Side-chain replacements in a nanobody against a Pediococcus acetyltransferase

The starting design was a 121-residue nanobody modelled against an acetyltransferase family protein from Pediococcus claussenii.

Target sequence: MEKQTILAEKQIIKTKRLLLRPVRLDDAKDMYEYTSNPDVVRYTTMTTATSVKQTYDGIAEFFIANPVGKWGIESLAEERLIGTIDLRLDSNNNAAEIGYALNEKFWGNGFMPEAASVVLKLGFEELKLHRIYAVHDIDNPNSGRVMKKIGMQKEGVLREAAYIKNRYINHCVHSILSTEYFGKNV

Starting nanobody: QVQLQESGGGLVQAGGSLRLSCAASGRIFSGYIVGWFRQAPGKEREFVAAISLGSGNTNYADSVKGRFTISRDNAKNTVYLQMNSLKPEDTAVYYCAAAESYSLDVRYRYWGQGTQVTVSS

In silico complex, binder last:
Amino acid sequence: MEKQTILAEKQIIKTKRLLLRPVRLDDAKDMYEYTSNPDVVRYTTMTTATSVKQTYDGIAEFFIANPVGKWGIESLAEERLIGTIDLRLDSNNNAAEIGYALNEKFWGNGFMPEAASVVLKLGFEELKLHRIYAVHDIDNPNSGRVMKKIGMQKEGVLREAAYIKNRYINHCVHSILSTEYFGKNV
Amino acid sequence: QVQLQESGGGLVQAGGSLRLSCAASGRIFSGYIVGWFRQAPGKEREFVAAISLGSGNTNYADSVKGRFTISRDNAKNTVYLQMNSLKPEDTAVYYCAAAESYSLDVRYRYWGQGTQVTVSS
């Protein structure tokens, strides 16, 4: 509850190149650009988006209806939405899961590590979390690279842990502990 | 938060039909995928069918294709699994599950408690 209040107060976070902010309805065209790309959504439960209208409705229903802990990633240079990042509290364990998507056109420029780093800072320094973790399909190589760049350690692979898109997938889990974030023994 | 409740299971003779319902207590919407899974005694849980609530696209396991139909009723916040031409090997506990697509998740995050389907020969 106190952590939810802090998240609600942190709707805007600025980095060197990015503005993390609430997703807006007028982001629909920019969001559709990457959610309609099968390569972006291949390793997730998300069905490839088929229209800007579908994306517009999804913004209203998912992002605007439940905005706490969800940020659109705006490029300051491009003045447009290039992705999303979220932090989902696991309050019983004083932990959270981080998730994200980035438009493929902006991969390879360190944007997602930059966005994730300020979300980790919020999580450890203001929310006082013990642990932040991420789960991805082991076959998705891009997620593992981002996790390593922000200081997460690979914990392991949960073999055939989910069935999505007509196949069993292996979950790769990365995490970072508060002692690792604040300490030099990582 | 989304809570899911299955209903409509029961005992049916081979060749018969059942319709399962998955009622959501939270709102499900265009950014959700809803799926049905099943688990027979001593077996791993397996995928049955799914529907993307945004696109309407459906997917079916090969073992049920042509016999099962997944659908939704937006007014009732409910997803259905129509099961026709039932076989004894369809005997299982059937679970509905939901995933939020816009977080690019890798799992169905919300699960119902399951409903038993028994197909007698």
């Amino acid at each position: 509850m106190e952590k939810q209040t802090i998240l609600a107060e942190k709707q805007i976070i600025k980095t060197k190149r990015l503005l993390l902010r609430p997703v807006r309805l007028d982001d629909a065209k920019d969001m559709y650009e990457y959610t309609s790309n099968p390569d972006v959504v291949r390793y997730t439960t998300m069905t490839t988006a088929t229209s800007v209208k579908q994306t517009y409705d999804g913004i209203a229903e998912f992002f605007i209806a439940n905005p706490v802990g969800k940020w659109g990633i705006e490029s300051l240079a491009e003045e447009r939405l290039i992705g999303t990042i979220d932090l989902r509290l696991d309050s019983n364990n004083n932990a959270a899961e981080i998730g994200y998507a980035l438009n493929e056109k902006f991969w390879g420029n360190g944007f997602m590590p930059e966005a994730a780093s300020v979300v980790l800072k919020l999580g450890f320094e203001e929310l006082k979390l013990h642990r932040i973790y991420a789960v991805h399909d082991i076959d998705n190589p891009n997620s593992g690279r981002v996790m390593k760049k922000i200081g997460m350690q690979k914990e392991g692979v949960l073999r055939e842990a989910a069935y999505i898109k007509n196949r069993y997938i292996n979950h790769c889990v990365h995490s970072i502990l508060s002692t690792e974030y604040f300490g030099k023994n990582v | 938060q989304v809570q899911l409740q299955e209903s409509g299971g029961g005992l049916v003779q081979a060749g018969g039909s059942l319709r399962l319902s998955c009622a959501a207590s939270g709102r499900i919407f265009s950014g959700y995928i809803v799926g049905w899974f099943r688990q027979a005694p001593g077996k791993e849980r397996e995928f049955v069918a799914a529907i993307s609530l945004g696109s309407g696209n459906t997917n079916y396991a090969d073992s049920v294709k042509g016999r099962f139909t997944i659908s939704r009723d937006n007014a009732k916040n409910t997803v259905y699994l129509q099961m026709n031409s039932l076989k004894p090997e369809d005997t299982a506990v059937y679970y509905c599950a939901a995933a939020e697509s816009y977080s690019l998740d890798v799992r169905y995050r919300y699960w119902g408690q399951g409903t038993q389907v028994t197909v007698s020969s």

Residues are numbered sequentially along each chain, not by an antibody scheme. The nanobody's CDR3 loop made most of the contacts, reaching the target's T44–M46 loop, the helix bearing F62, and strand residues including E97, V135 and H171. CDR1 met target E61, while the framework lay against target Y163 and Y168.

All structures and outcomes here were computed, not measured. Each candidate was made from the baseline, the best design up to that point, and compared with it.

1. L104V shortened a CDR3 leucine that rested on target T44, M46 and A101. In silico, the replacement raised affinity, and it became the baseline. The valine sat against target G99, Y100 and A101, while the binder's S101 and S103 gained backbone hydrogen bonds to target T47 and T45. The smaller side chain probably let the loop settle more closely.

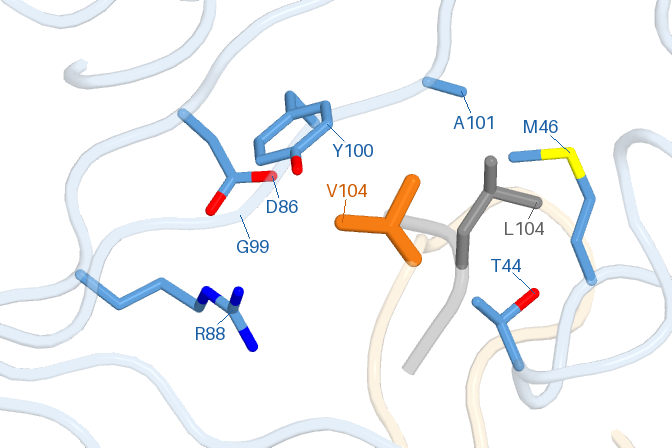
L104V near target T44, M46 and G99–A101, with the old side chain gray, the new one orange and target residues blue. Here and below, any dashes link polar atoms that lie close in one sampled model; only those that persist from model to model count as bonds in the text.

2. F29Y added a hydroxyl to a CDR1 ring that lay against target E61. This candidate was predicted to outperform the baseline and was carried forward. The tyrosine touched target F62 as well as E61, so broader contact with the helix may explain the gain.

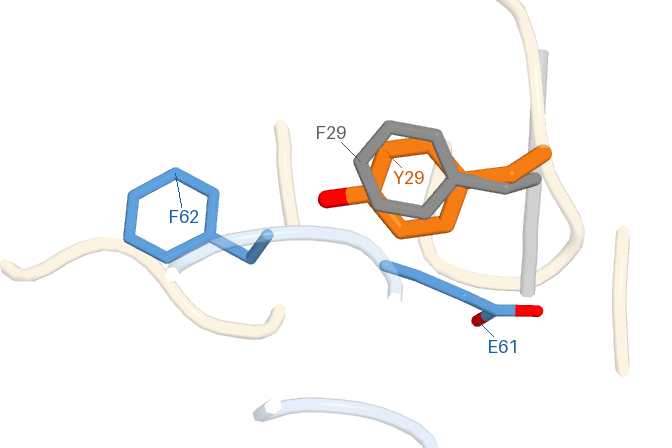
F29Y beside target E61 and F62.

3. V104Y/V106Y enlarged two CDR3 valines. V104 touched target G99 and Y100, while V106 touched target V135 and H171 and hydrogen-bonded to the latter through its backbone. The affinity prediction was a steep decline. No reliable pose emerged. Crowding seems likely, though neither replacement can be blamed individually.

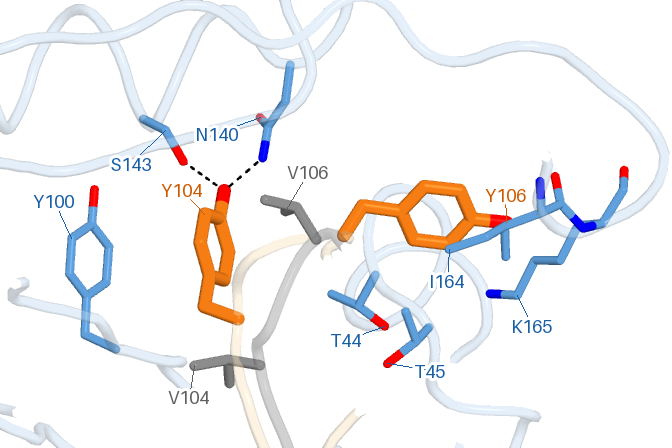
V104Y/V106Y with target T44, T45, Y100, N140 and I164.

4. Y102W put a larger ring in place of the CDR3 tyrosine that rested on target G58 and F62. With it, the predicted complex was far weaker. The model could not place the binder with confidence, perhaps because tryptophan's double ring was too wide for this spot on the helix.

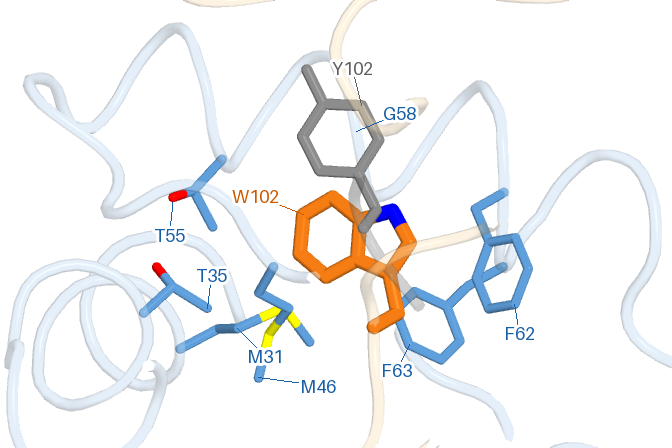
Y102W among target M46, G58, F62 and F63.

5. G31N added a side chain at a CDR1 glycine with no steady target contact. By calculation, it lowered affinity sharply. The pose became uncertain, and the contacts offered no explanation. Glycine may permit a loop shape that asparagine does not.

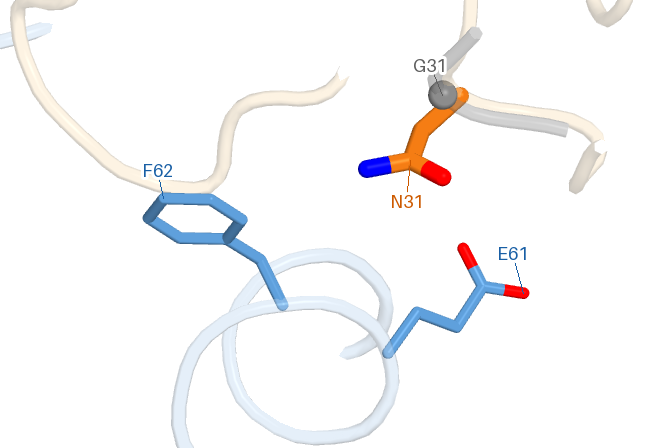
G31N, laid onto the earlier design's pose, near target E61 and F62.

6. S101G removed the side chain of a CDR3 serine that touched target T47 and shared a backbone hydrogen bond with it. The candidate underperformed the baseline in predicted binding. The backbone bond survived, but the side-chain contact went, as did framework contacts with target Y163 and Y168. A more flexible loop may have let the binder shift.

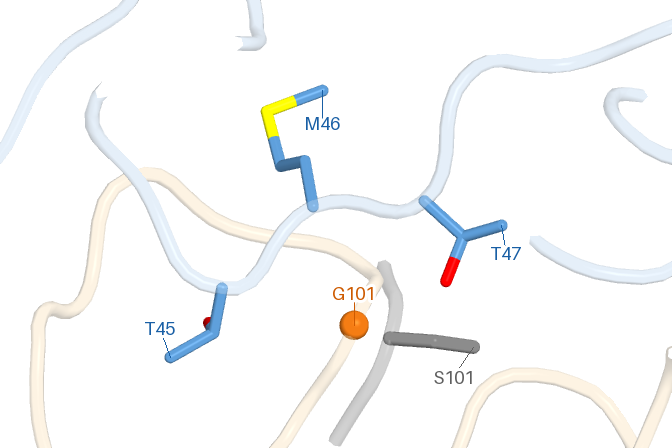
S101G alongside target T45, M46 and T47.

7. E100D shortened a CDR3 glutamate that lay against target F62 and hydrogen-bonded through its backbone to target T45. Computed affinity fell far below the baseline. Aspartate kept both contacts, so these did not explain the drop. Farther away, the binder's F37 lost its contact with target Y163, and F47 its bond to target Y168.

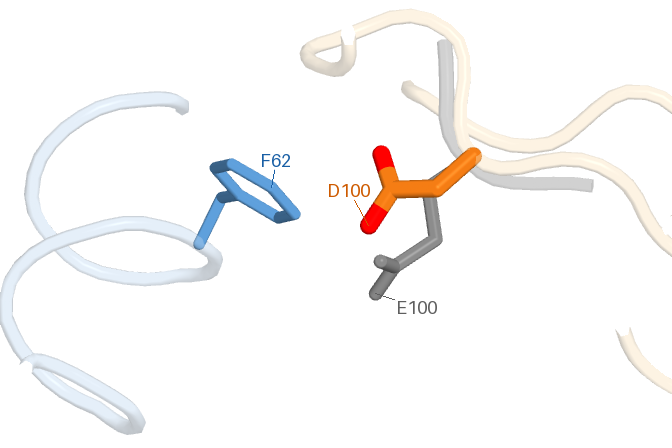
E100D next to target F62.

8. Y29G/D105K removed the CDR1 ring touching target E61 and F62 and reversed a CDR3 charge. The binder's D105 had a backbone bond to target T45 and a salt bridge to target R88, though it also sat near the like-charged target E97. With both replacements, the modelled complex was much weaker. No dependable pose was found. Losing the ring, putting lysine near an arginine, or both could have been responsible.

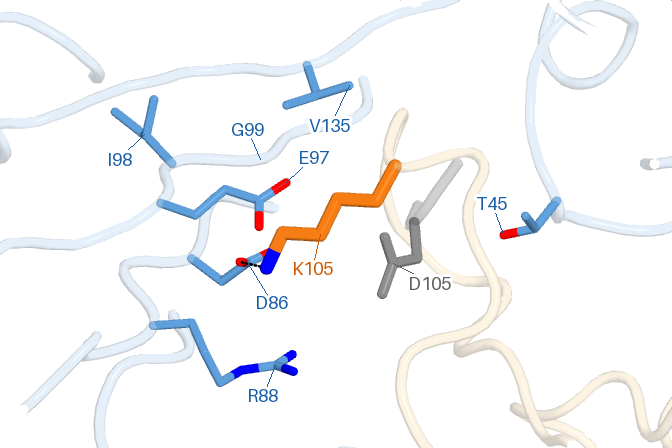
D105K with target T45, D86, R88 and E97.

9. Y102R exchanged the CDR3 ring on target G58 and F62 for a long, charged side chain. In silico, affinity dropped severely. The binder had no convincing placement, plausibly because arginine was a poor substitute for a ring on this largely nonpolar patch.

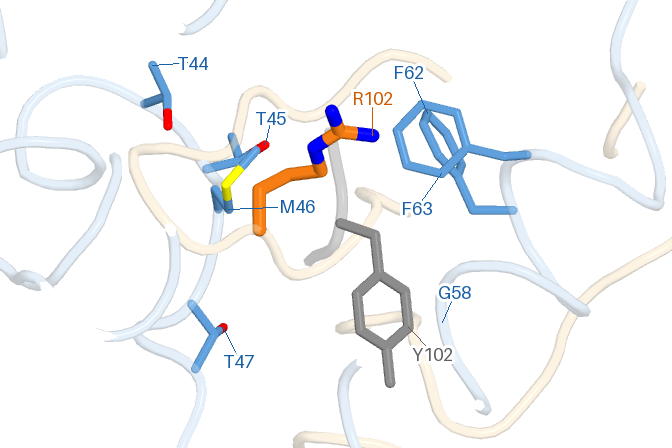
Y102R, laid onto the earlier design's pose, near target M46, G58, F62 and F63.

10. I33L moved the branch point of a CDR1 side chain that only grazed target T47. This candidate was predicted to bind far less well than the baseline. Leucine brushed target T45 and T47, while the binder's S103 lost its backbone bonds to target T45 and M46. The isoleucine may therefore have helped hold CDR3 in position.

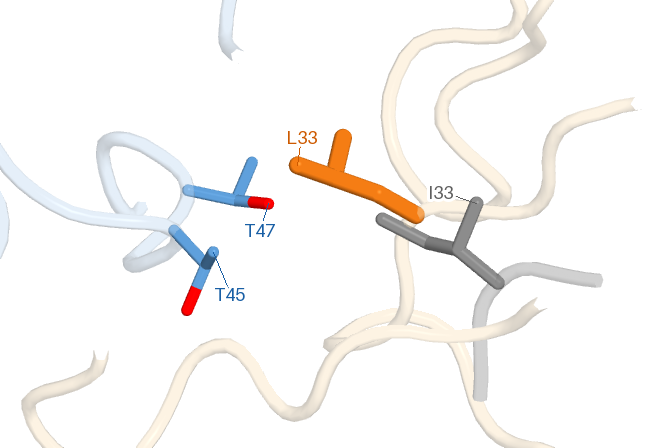
I33L near target T45 and T47.

11. Y102F took the hydroxyl off the CDR3 tyrosine lying on target G58 and F62. The affinity forecast was about the same, and the baseline kept its tyrosine. Phenylalanine preserved both contacts. Together with the tryptophan and arginine results, this suggested that a single aromatic ring mattered and the hydroxyl added little.

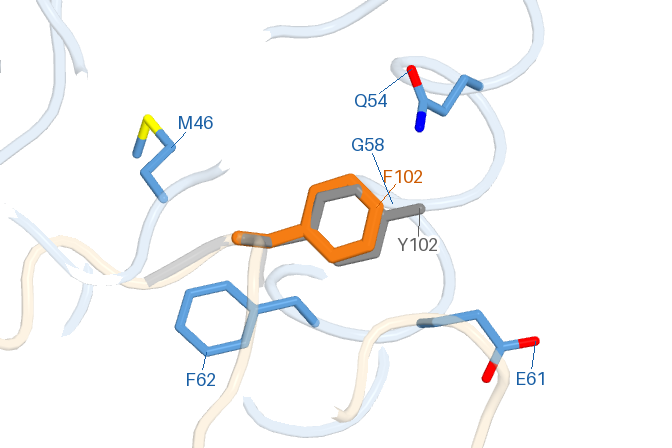
Y102F with target M46, Q54, G58 and F62.

12. D105Q neutralized and lengthened the CDR3 aspartate that bonded to the target's T45 backbone and paired with target R88, close to target E97. The computed complex was far weaker. No trustworthy pose remained. Any relief of repulsion from E97 apparently failed to make up for losing a short acid beside R88, which also fits the earlier lysine candidate.

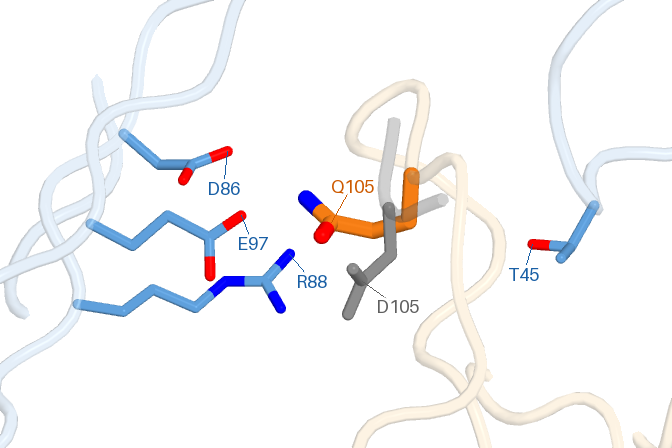
D105Q among target T45, D86, R88 and E97.

13. V104G stripped away the CDR3 side chain that sat on target G99 and Y100. In the model, this lowered affinity. Glycine only skimmed target T44, M46 and Y100, and the backbone bond between binder S101 and target T47 disappeared. Since leucine had also trailed valine, the site seemed to need filling, but only modestly.

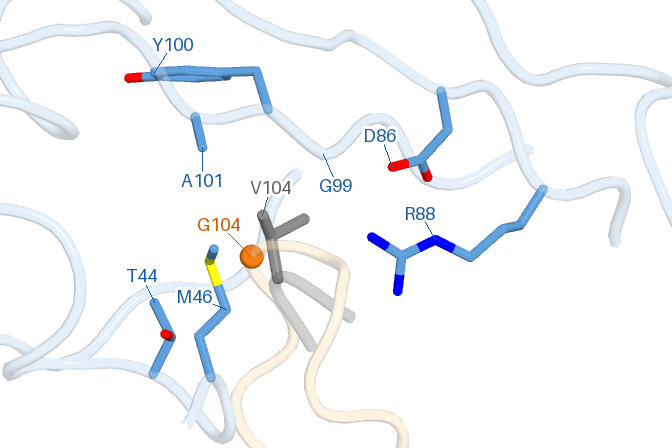
V104G with target T44, M46 and G99–A101.

14. S101G/V104I changed two CDR3 residues, the serine on target T47 and the valine on target G99 and Y100. The candidate fell far short of the baseline in predicted binding. Isoleucine touched target T44 and made a backbone bond with target Y100, but the glycine lost its bond to T47. S101G alone had cost less, so the extra bulk probably added to the harm, although V104I was not tried alone.

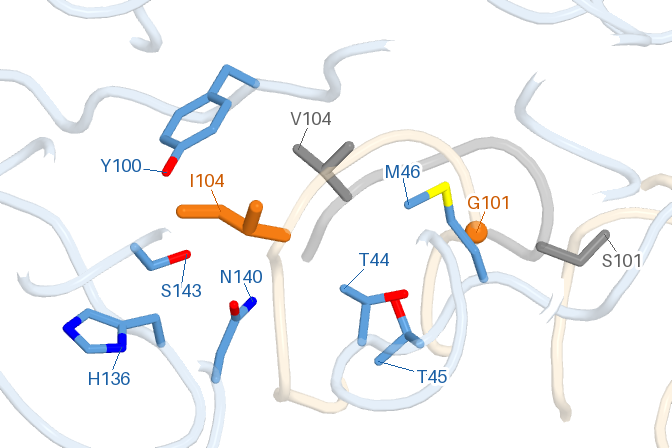
S101G/V104I with target T44, T45, M46 and Y100.

15. E100L placed a hydrophobic side chain at the CDR3 glutamate that touched target F62 and bonded through its backbone to target T45. The expected result was a large loss of affinity. Leucine retained both contacts, but binder S103 lost its bonds to target T45 and M46, and binder F47 its bond to target Y168. As aspartate had also fared badly, glutamate's length and charge may both have helped to seat the loop.

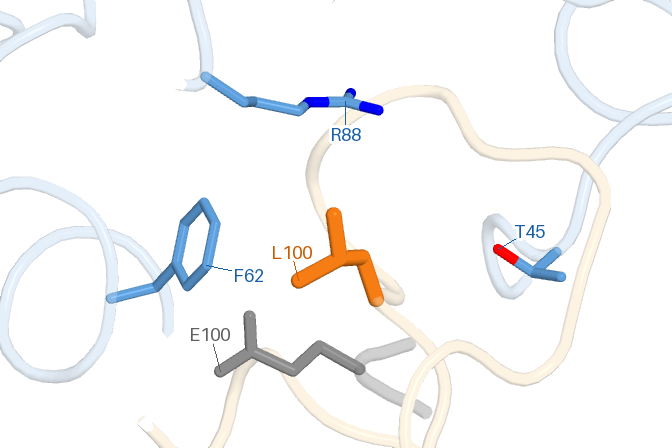
E100L near target T45, F62 and R88.

16. R27H/Y32F altered two CDR1 residues, an arginine in faint contact with target E61 and A65, and a tyrosine with no steady target contact. With the pair, the predicted complex was tighter, and it became the baseline. Histidine hydrogen-bonded to both the side chain and backbone of target E61 and rested on A65, while F32 still made no steady contact. The new bonds offer a plausible reason, but neither replacement was tested separately.

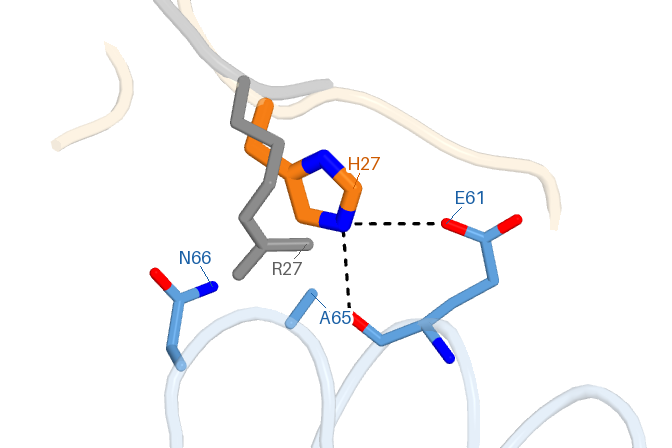
R27H beside target E61, A65 and N66.

The best design overall carried R27H/F29Y/Y32F/L104V. It had a confidently modelled interface and was predicted to bind far better than the starting nanobody.

Final sequence: QVQLQESGGGLVQAGGSLRLSCAASGHIYSGFIVGWFRQAPGKEREFVAAISLGSGNTNYADSVKGRFTISRDNAKNTVYLQMNSLKPEDTAVYYCAAAESYSVDVRYRYWGQGTQVTVSS

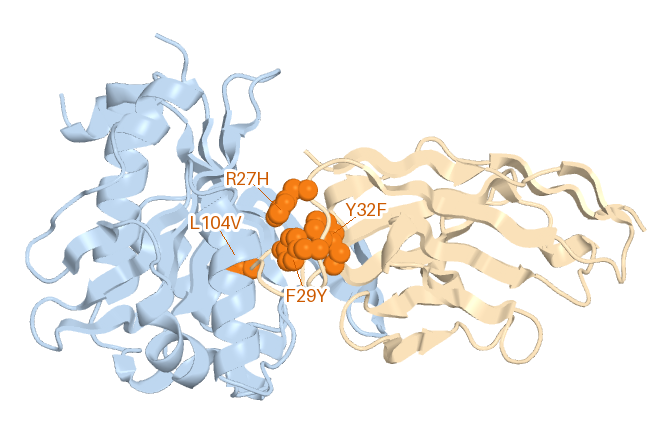
The whole final complex, with the target pale blue, the binder pale orange and side chains that differ from the start as orange spheres.

For this target, the predictions favored a closely fitted CDR3. That meant a compact valine at binder position 104 against target G99–A101, tyrosine or phenylalanine at 102 against target G58 and F62, and aspartate at 105 beside target R88. They also favored keeping the binder's E100 and S101, which, along with S103, made backbone bonds to target T45–T47.

In CDR1, the preferred arrangement was tyrosine at 29 and histidine at 27 along the target's E61–A65 stretch, the histidine tested only together with F32. The binder's G31 and I33 were best left alone despite making little contact. The final model also held binder V106 on target V135 and H171, R107 and R109 paired with target E97, and framework F37 and F47 on target Y163.

The predictions argued against enlarging or emptying binder position 104, putting a double ring or arginine at 102, and removing the acid at 105. Even conservative replacements such as E100D and I33L were costly in the model, so similar chemistry alone was a poor guide to fit.